# Designing a nanobody against the XisI protein

Target, the XisI protein from Cyanophyceae: MDRLDQQREAIHSVLQAHLQIAERNRDRTPIETFALTNAATDDYFLLATDYKAGQRVYGVLVHLRLHDGKIVVEQNNVEDFIEDLIDLGVPEDELVTGSEPGDRAPRQISV

Starting nanobody, numbered sequentially like the target: EVQLVESGGGLVQAGGSLRLSCVASGITLNNEGNAWYRQPPGNERDWVATIIVNVESYADSVKGRFTVSRDNAKNTLYLQMNSLEPEDTATYYCWDIKRDIWGQGTLVTVSS

Modelled complex:
Amino acid sequence: MDRLDQQREAIHSVLQAHLQIAERNRDRTPIETFALTNAATDDYFLLATDYKAGQRVYGVLVHLRLHDGKIVVEQNNVEDFIEDLIDLGVPEDELVTGSEPGDRAPRQISV
Amino acid sequence: EVQLVESGGGLVQAGGSLRLSCVASGITLNNEGNAWYRQPPGNERDWVATIIVNVESYADSVKGRFTVSRDNAKNTLYLQMNSLEPEDTATYYCWDIKRDIWGQGTLVTVSS
């Protein structure tokens, strides 16, 4: 199993563990928690959702992205999520914090 | 020792306002989720409000009057209660969802 597959398996295992916590509490709060994954982009989310004033709203508990051999932590609001990845064998040097790209400019468009 | 401690309850006239606080000790509150429940005299605990990250949800009986919020820097969950009615009389409890820990409660009495 290559390194990328190991990263994906660790992420899926930790997501599943936190979804089980949400399942235990299904009857005690109406806010729903679910995972959203996109294998084509290697984006992994844990989300909370409910309605507010007739509109669906979302909160991001976790957003991880795989890029250049790293797990990029774009958002993490779950205590122990990262520690759980390390406990599953993800080396600490493969985990990095996401950051705003430093050189973004709108591109001039030729008509 | 892990504890949640509610405060800010008391006697208030109908139409008044109170802000309840729930201070955590022994743990750090985080964005994973916290809630308020209340127990009217002689009744079961009823759900009042939940907050997970930025997502807030309210019981129909309190929508528009109550606001849940959290200040992670102060390790505190809040419930702002406006336009109080006698039917809001209850012991209010805070709850940490992930850890399944409850506070001791704070009594709110709303007189007509």

Every structure and outcome here is a computed prediction, and none rests on a binding measurement.

## CDR2 and its neighbouring loops

The first variant combines I51S and V55A in CDR2. Binder Ile51 only grazes target Ile31, while binder Val55 nestles among target Ile31, Ala48, Thr49, Asp50 and Tyr58. In the predictions, this variant seems to bind far less strongly than the starting design. No reliable pose emerges. Shrinking both side chains may remove interface packing and the loop's internal support.

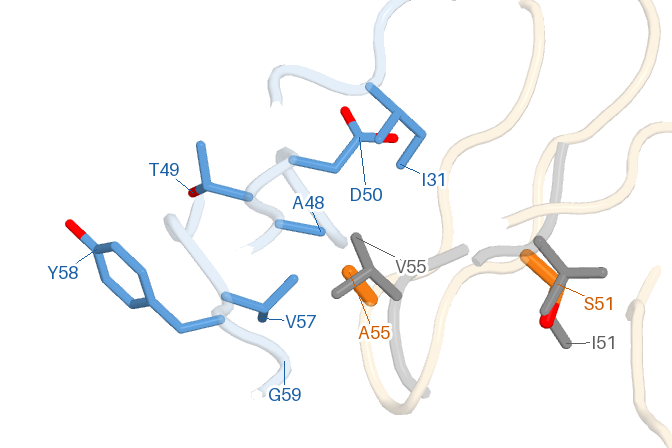
V55A and I51S near target Ile31, Ala48, Asp50 and Tyr58, with old side chains gray, new ones orange and target residues blue. In every panel, a dashed line is a polar contact in that particular model; the discussion ignores those that don't recur across predictions.

Next come T28S and T50W. Binder Thr28 brushes target Glu79; binder Thr50 hydrogen-bonds to target Thr29 and lies against Ile31. Predicted binding strength is far lower than for the starting design. Ser28 still brushes Glu79. Trp50 reaches target Asn25 and Arg28 but lacks the Thr29 bond, and binder Asn54 loses its bond to the target Tyr58 backbone. The bulky ring may displace CDR2.

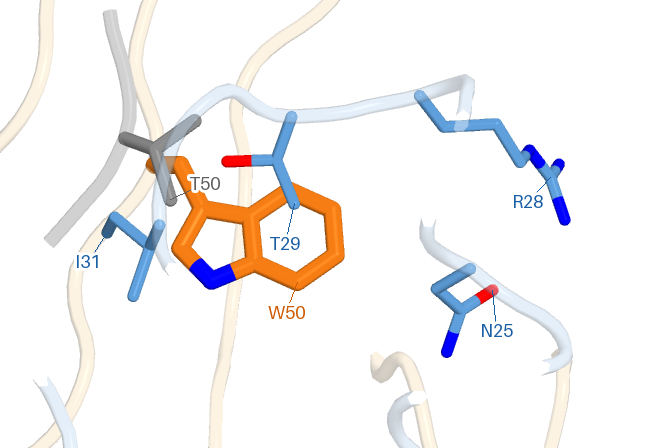
T50W beside target Asn25, Arg28, Thr29 and Ile31.

In CDR3, I97L and D100T change binder Ile97, which rests on target Asn25, and binder Asp100, which forms a salt bridge with target Arg28. With both in place, predicted binding is about the same, so the starting design stays. Leu97 adds a backbone hydrogen bond to Asn25, while Thr100 merely skims target Arg24. A gain may be offsetting a loss.

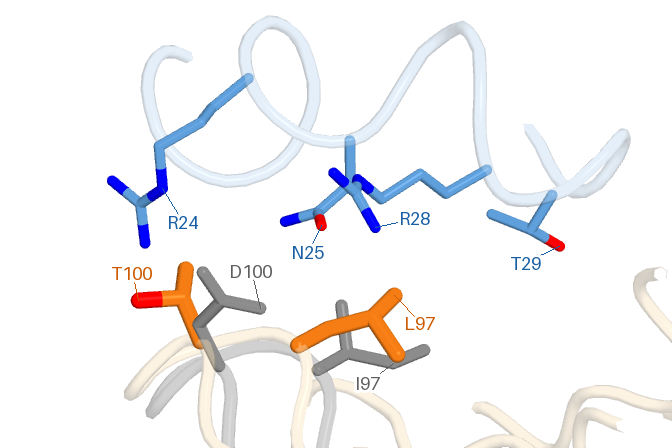
I97L and D100T near target Arg24, Asn25, Arg28 and Thr29.

I51F and V53D alter binder Ile51, at the fringe of target Ile31, and binder Val53, which covers target Gly59 and Leu61. Predicted affinity falls far below that of the starting design, and the model cannot place the binder reliably. Burying a carboxylate against a nonpolar patch is probably costly, though Phe51 could also distort the loop.

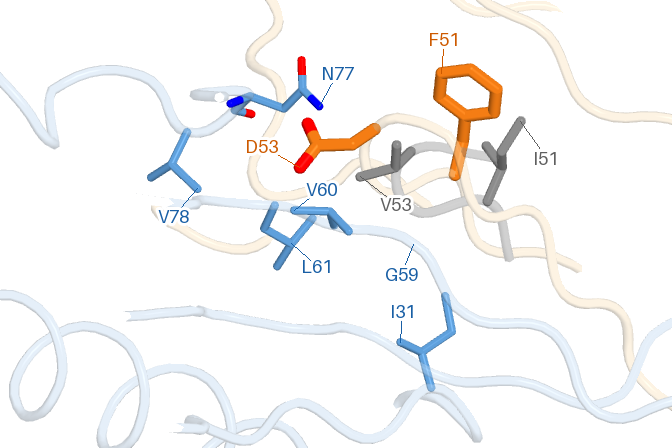
V53D and I51F near target Ile31, Gly59, Val60 and Leu61.

T50I and V55T remove the hydroxyl that binder Thr50 offers target Thr29 and add one at binder Val55, beside target Ile31 and Tyr58. Judged against the starting design, the pair confers greatly diminished predicted binding, with no dependable pose. Both swaps roughly preserve shape, which suggests that polarity matters at one or both sites.

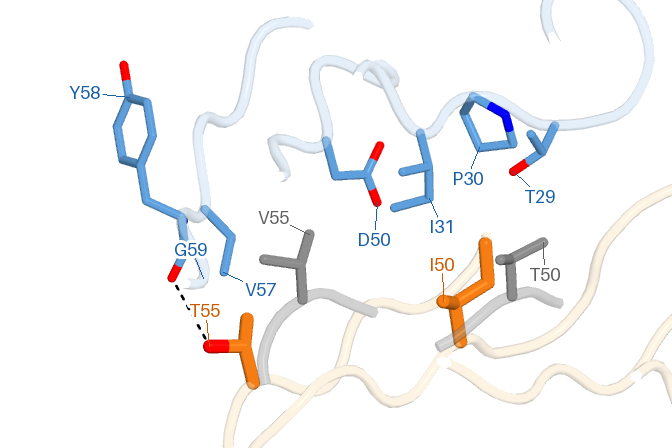
V55T and T50I near target Thr29, Ile31, Asp50 and Tyr58.

## Polar side chains in CDR3 and CDR1

D100G alone removes the binder side chain that pairs with target Arg28. This variant seems, by computation, to bind less strongly than the starting design. Gly100 makes no lasting contact. The lost salt bridge and a floppier backbone could both contribute; the earlier Thr100 also lacked the bridge, but came with Leu97, which may have compensated.

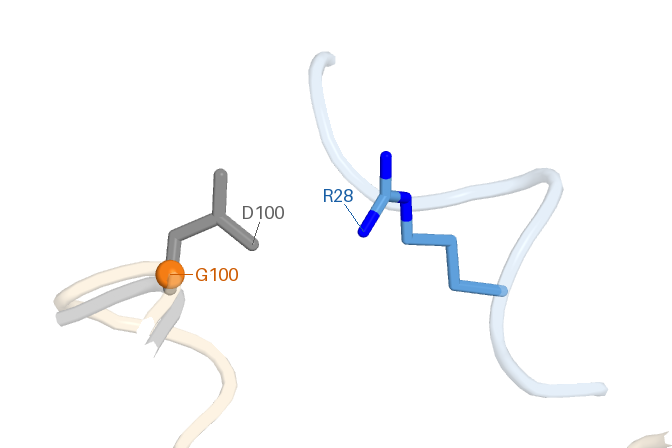
D100G beside target Arg28.

N34Q lengthens binder Asn34, which has no stable contact with the target. Predicted binding strength is level with the starting design, which is kept. Gln34 makes no stable contact either, so the extra methylene apparently matters little.

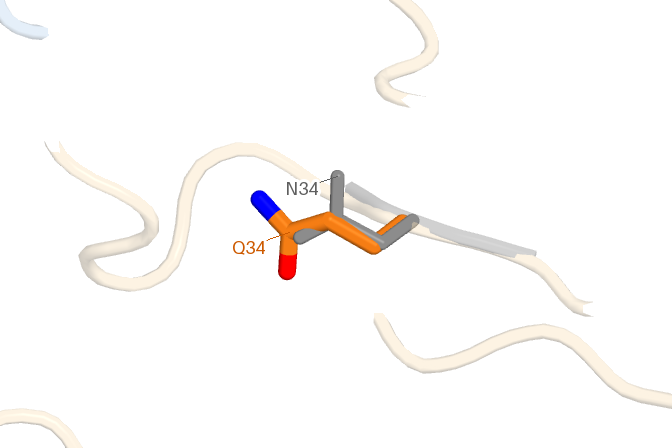
N34Q, with no target residue close enough to draw.

E32R reverses the charge of binder Glu32, which touches target Val78 and hydrogen-bonds to the backbone of target Glu79, close to that residue's own negative charge. With Arg32 in place, predicted binding is far weaker than for the starting design. The arginine keeps Val78, reaches target Ile21 and His18, and bonds to the His18 backbone. However, the Glu79 bond disappears and binder Val53 leaves target Gly59. The longer, positive side chain may unseat the neighbouring loop.

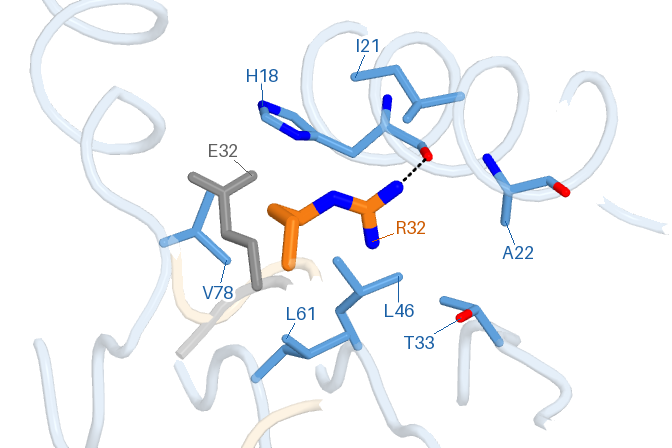
E32R near target His18, Ile21, Leu61 and Val78.

E32K puts a different positive group in place of binder Glu32, beside target Val78 and Glu79. Its predicted affinity is far lower than the starting design's, and no trustworthy pose is found. Neither cation can accept a hydrogen bond as glutamate does, which may matter more than relieving charge repulsion.

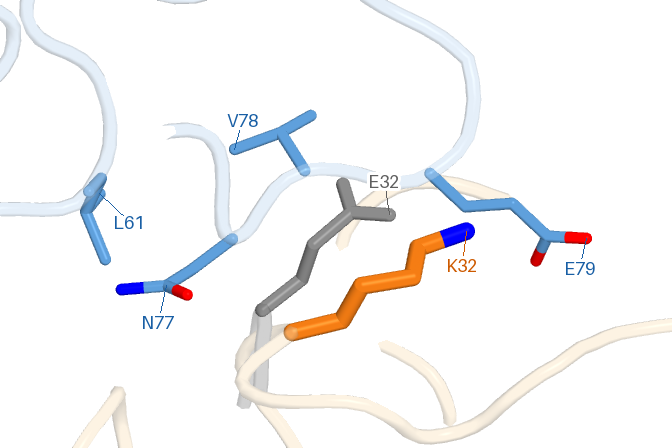
E32K near target Leu61, Asn77, Val78 and Glu79.

## Along the rim of the interface

E56I replaces binder Glu56, which lightly touches target Ile31 and Tyr51. Judged against the starting design, it confers improved predicted binding and becomes the best design so far. Ile56 only skims target Ile31, Asp50 and Lys52, so contacts do not explain the gain. Removing a negative charge near Asp50, or steadying the strand with a branched residue, might help.

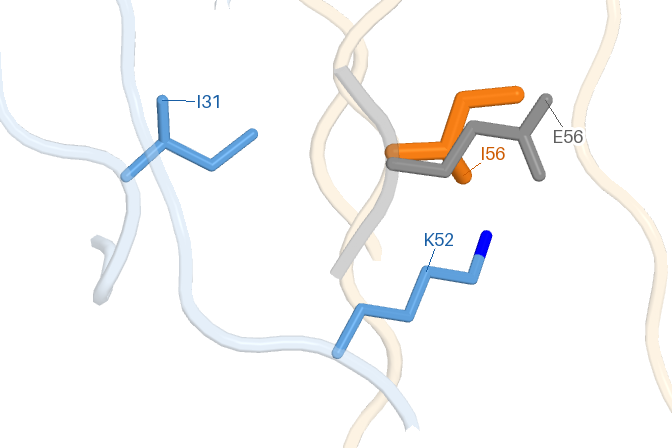
E56I near target Ile31 and Lys52.

On that background, E32Q and N54R change binder Glu32, against target Val78 and Glu79, and binder Asn54, which bonds to the target Tyr58 backbone. The modelled variant seems to bind far less strongly than the best design so far. Gln32 preserves the Val78 contact and the Glu79 backbone bond, whereas Arg54 loses its bond and just grazes Tyr58. That points toward position 54, although neutralising Glu32 could also hurt.

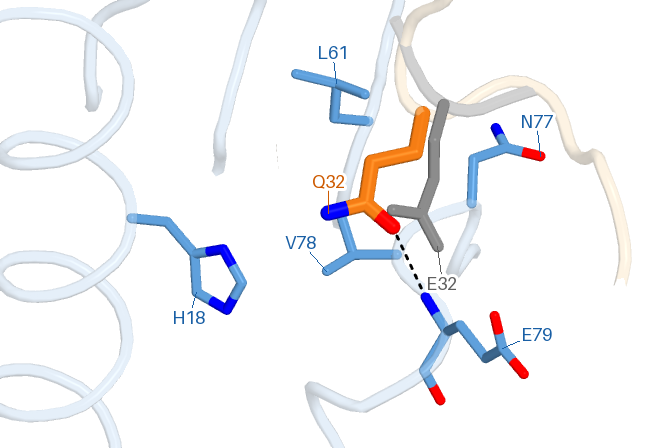
E32Q near target His18, Asn77, Val78 and Glu79.

N30S shortens binder Asn30, which brushes target Asn77 and Glu79. Predicted binding strength is lower than for the best design so far. Ser30 makes no lasting contact, and the interface shifts: binder Glu32 trades the Glu79 backbone for target His18 and nears target Asp80, binder Lys98 bonds to target Arg24, and binder Val55 leaves target Thr49. Asn30 may help position CDR1.

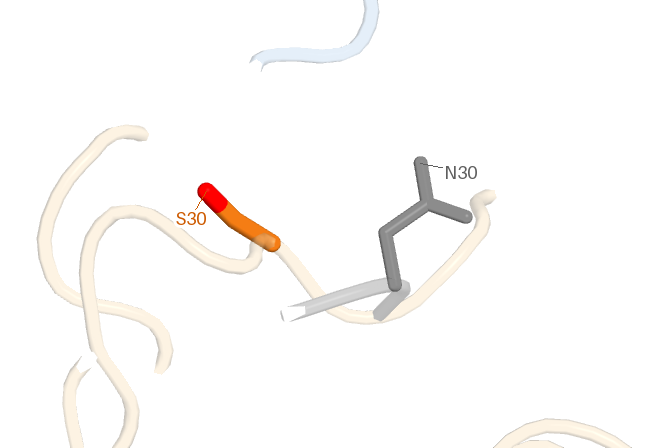
N30S, with the old binder laid onto the new pose and no target residue close enough to draw.

K98I replaces binder Lys98, which lies along target Ile21 and here forms a salt bridge with target Asp80. With Ile98 in place, predicted binding is about the same, and the swap is not kept. Ile98 meets target His18, and the backbones of binder residues 97 and 98 bond to target Arg24. These gains may balance the loss of the Asp80 bridge, binder Arg99's bridge to target Glu79 and binder Val55's contact with target Thr49.

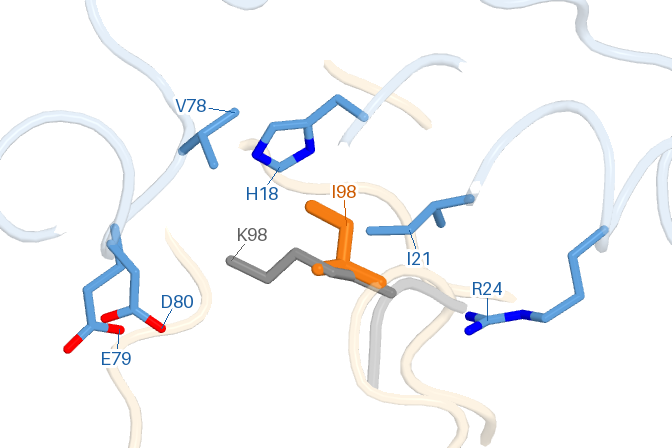
K98I near target His18, Ile21, Arg24 and Asp80.

## CDR2 against target Ile31

I52L moves a branch in binder Ile52, which fits against target Ile31, Ala48 and Leu61. Predicted affinity is far lower than for the best design so far. Leu52 touches the same residues, but binder Val53 leaves target Gly59 and binder Val55 leaves target Thr49. Isoleucine's shape probably seats the surrounding loop, so hydrophobicity alone is not enough.

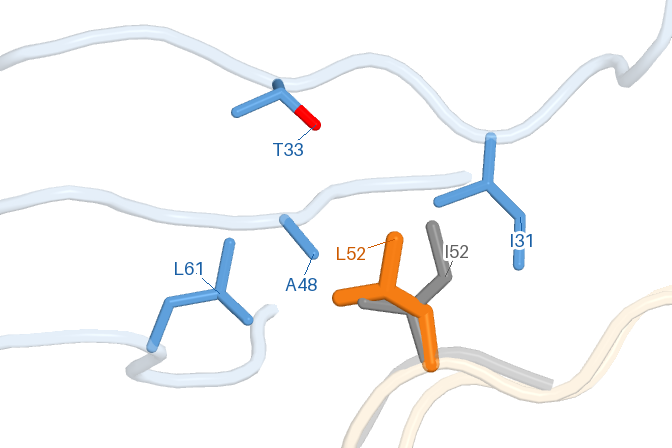
I52L beside target Ile31, Thr33, Ala48 and Leu61.

T50V and S57L remove the hydroxyls through which binder Thr50 bonds to target Thr29 and binder Ser57 to target Asp50. Judged against the best design so far, they confer greatly diminished predicted binding. Both new side chains touch target Pro30, and Leu57 also meets target Ile31 and Asp50, but those hydrogen bonds are gone. Binder Asn54 loses its bond too, and binder Val55 loses some packing. Nonpolar contact seems a poor substitute for these polar anchors.

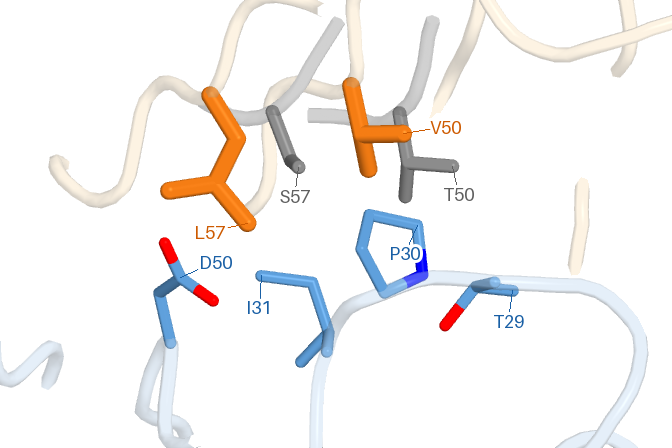
S57L and T50V near target Thr29, Pro30, Ile31 and Asp50.

## Around target Glu79 and Asn25

T28H and I97L change binder Thr28, whose backbone now bonds to target Glu79, and binder Ile97, which rests on target Asn25. The predictions suggest that this variant binds more strongly than the best design so far, and both swaps are carried forward. His28 keeps the backbone bond and adds side-chain bonding and packing with Glu79. Leu97's backbone bonds to target Arg24 and Asn25, and binder Lys98's to Arg24. Either swap could supply the gain.

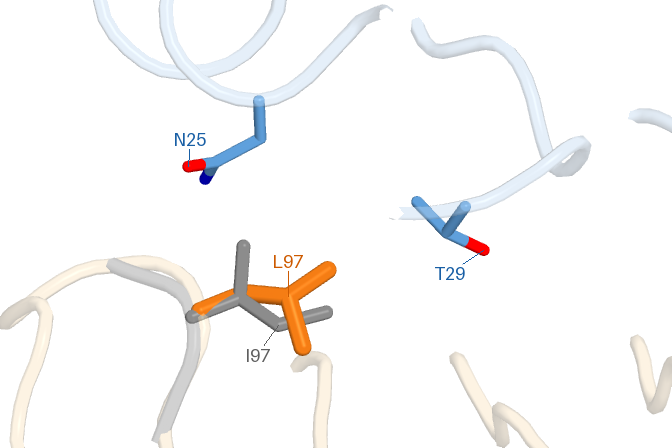
I97L beside target Asn25 and Thr29.

H28F and T50K replace binder His28, bonded to target Glu79, and binder Thr50, bonded to target Thr29. Predicted binding strength is far lower than for the best design so far. Phe28 only grazes Glu79, and Lys50 lies against target Pro30 and Ile31 without the Thr29 bond. Losing polar partners at both sites is a likely cause.

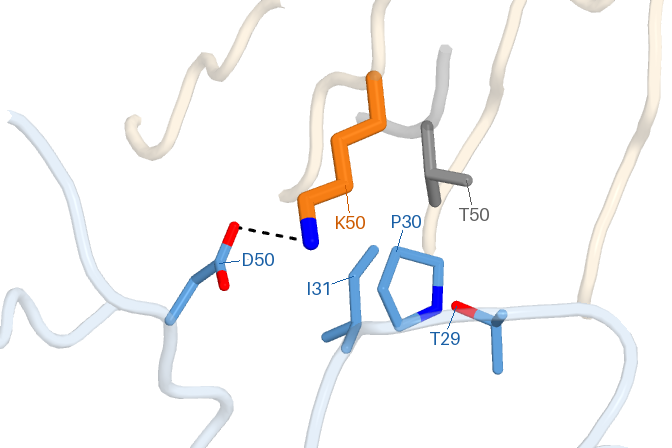
T50K near target Thr29, Pro30, Ile31 and Asp50.

N34M and W95A change binder Asn34, which has no stable target contact, and binder Trp95, which leans on target Asn25 and Arg28. With both in place, predicted binding is stronger than for the best design so far, and both are kept. Neither new residue holds a contact. Binder Glu32 trades the target Glu79 backbone for target His18, binder Asn31 shifts its bond to the target Asn77 backbone, and binder His28 loses its backbone bond to Glu79. Removing the large ring may let the loops settle, but the contacts give no clear explanation, and Met34 may contribute.

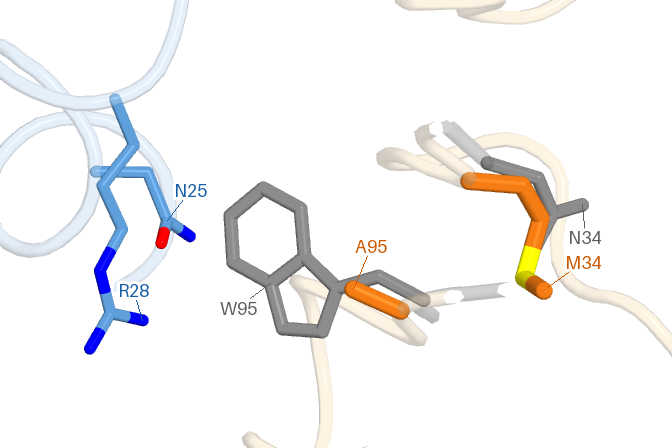
W95A and N34M near target Asn25 and Arg28.

## The whole interface

The best design overall carries T28H, N34M, E56I, W95A and I97L. It is predicted to bind far more strongly than the starting design, with a confidently modelled interface.

Final sequence: EVQLVESGGGLVQAGGSLRLSCVASGIHLNNEGMAWYRQPPGNERDWVATIIVNVISYADSVKGRFTVSRDNAKNTLYLQMNSLEPEDTATYYCADLKRDIWGQGTLVTVSS

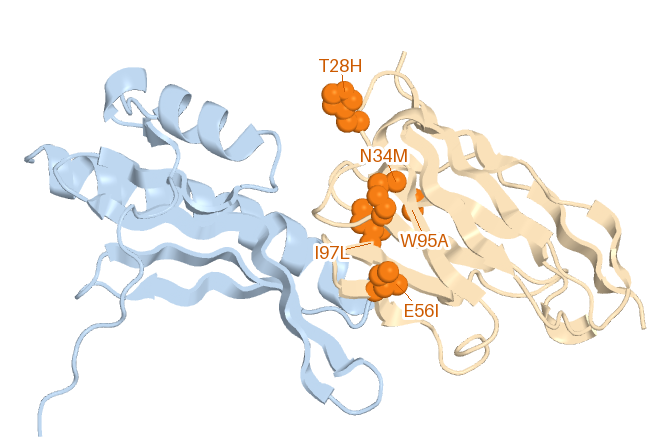
The final complex, with the target pale blue, the binder pale orange and side chains that differ from the start as orange spheres.

The predictions favor a closely fitted CDR2. Binder Ile52, Val53 and Val55 cover target Ile31, Ala48, Tyr58, Gly59 and Leu61, and even leucine at 52 is disfavored. Small polar residues flank them: binder Thr50 for target Thr29, Asn54 for the Tyr58 backbone and Ser57 for Asp50. Every variant altering these positions fares poorly, though most involve paired swaps. Isoleucine is preferred to glutamate at binder position 56.

In CDR1, the predictions favor binder Asn30 and Glu32, with His28 offering a hydrogen bond to target Glu79. In CDR3, they favor backbone bonding to target Arg24 and Asn25, with binder Asp100 opposite target Arg28. Binder position 98 tolerates isoleucine, and Trp95 is dispensable alongside Met34. The changes to avoid are a positive charge at binder position 32, glycine at 100, and swaps that disturb the shape or polarity of the CDR2 core.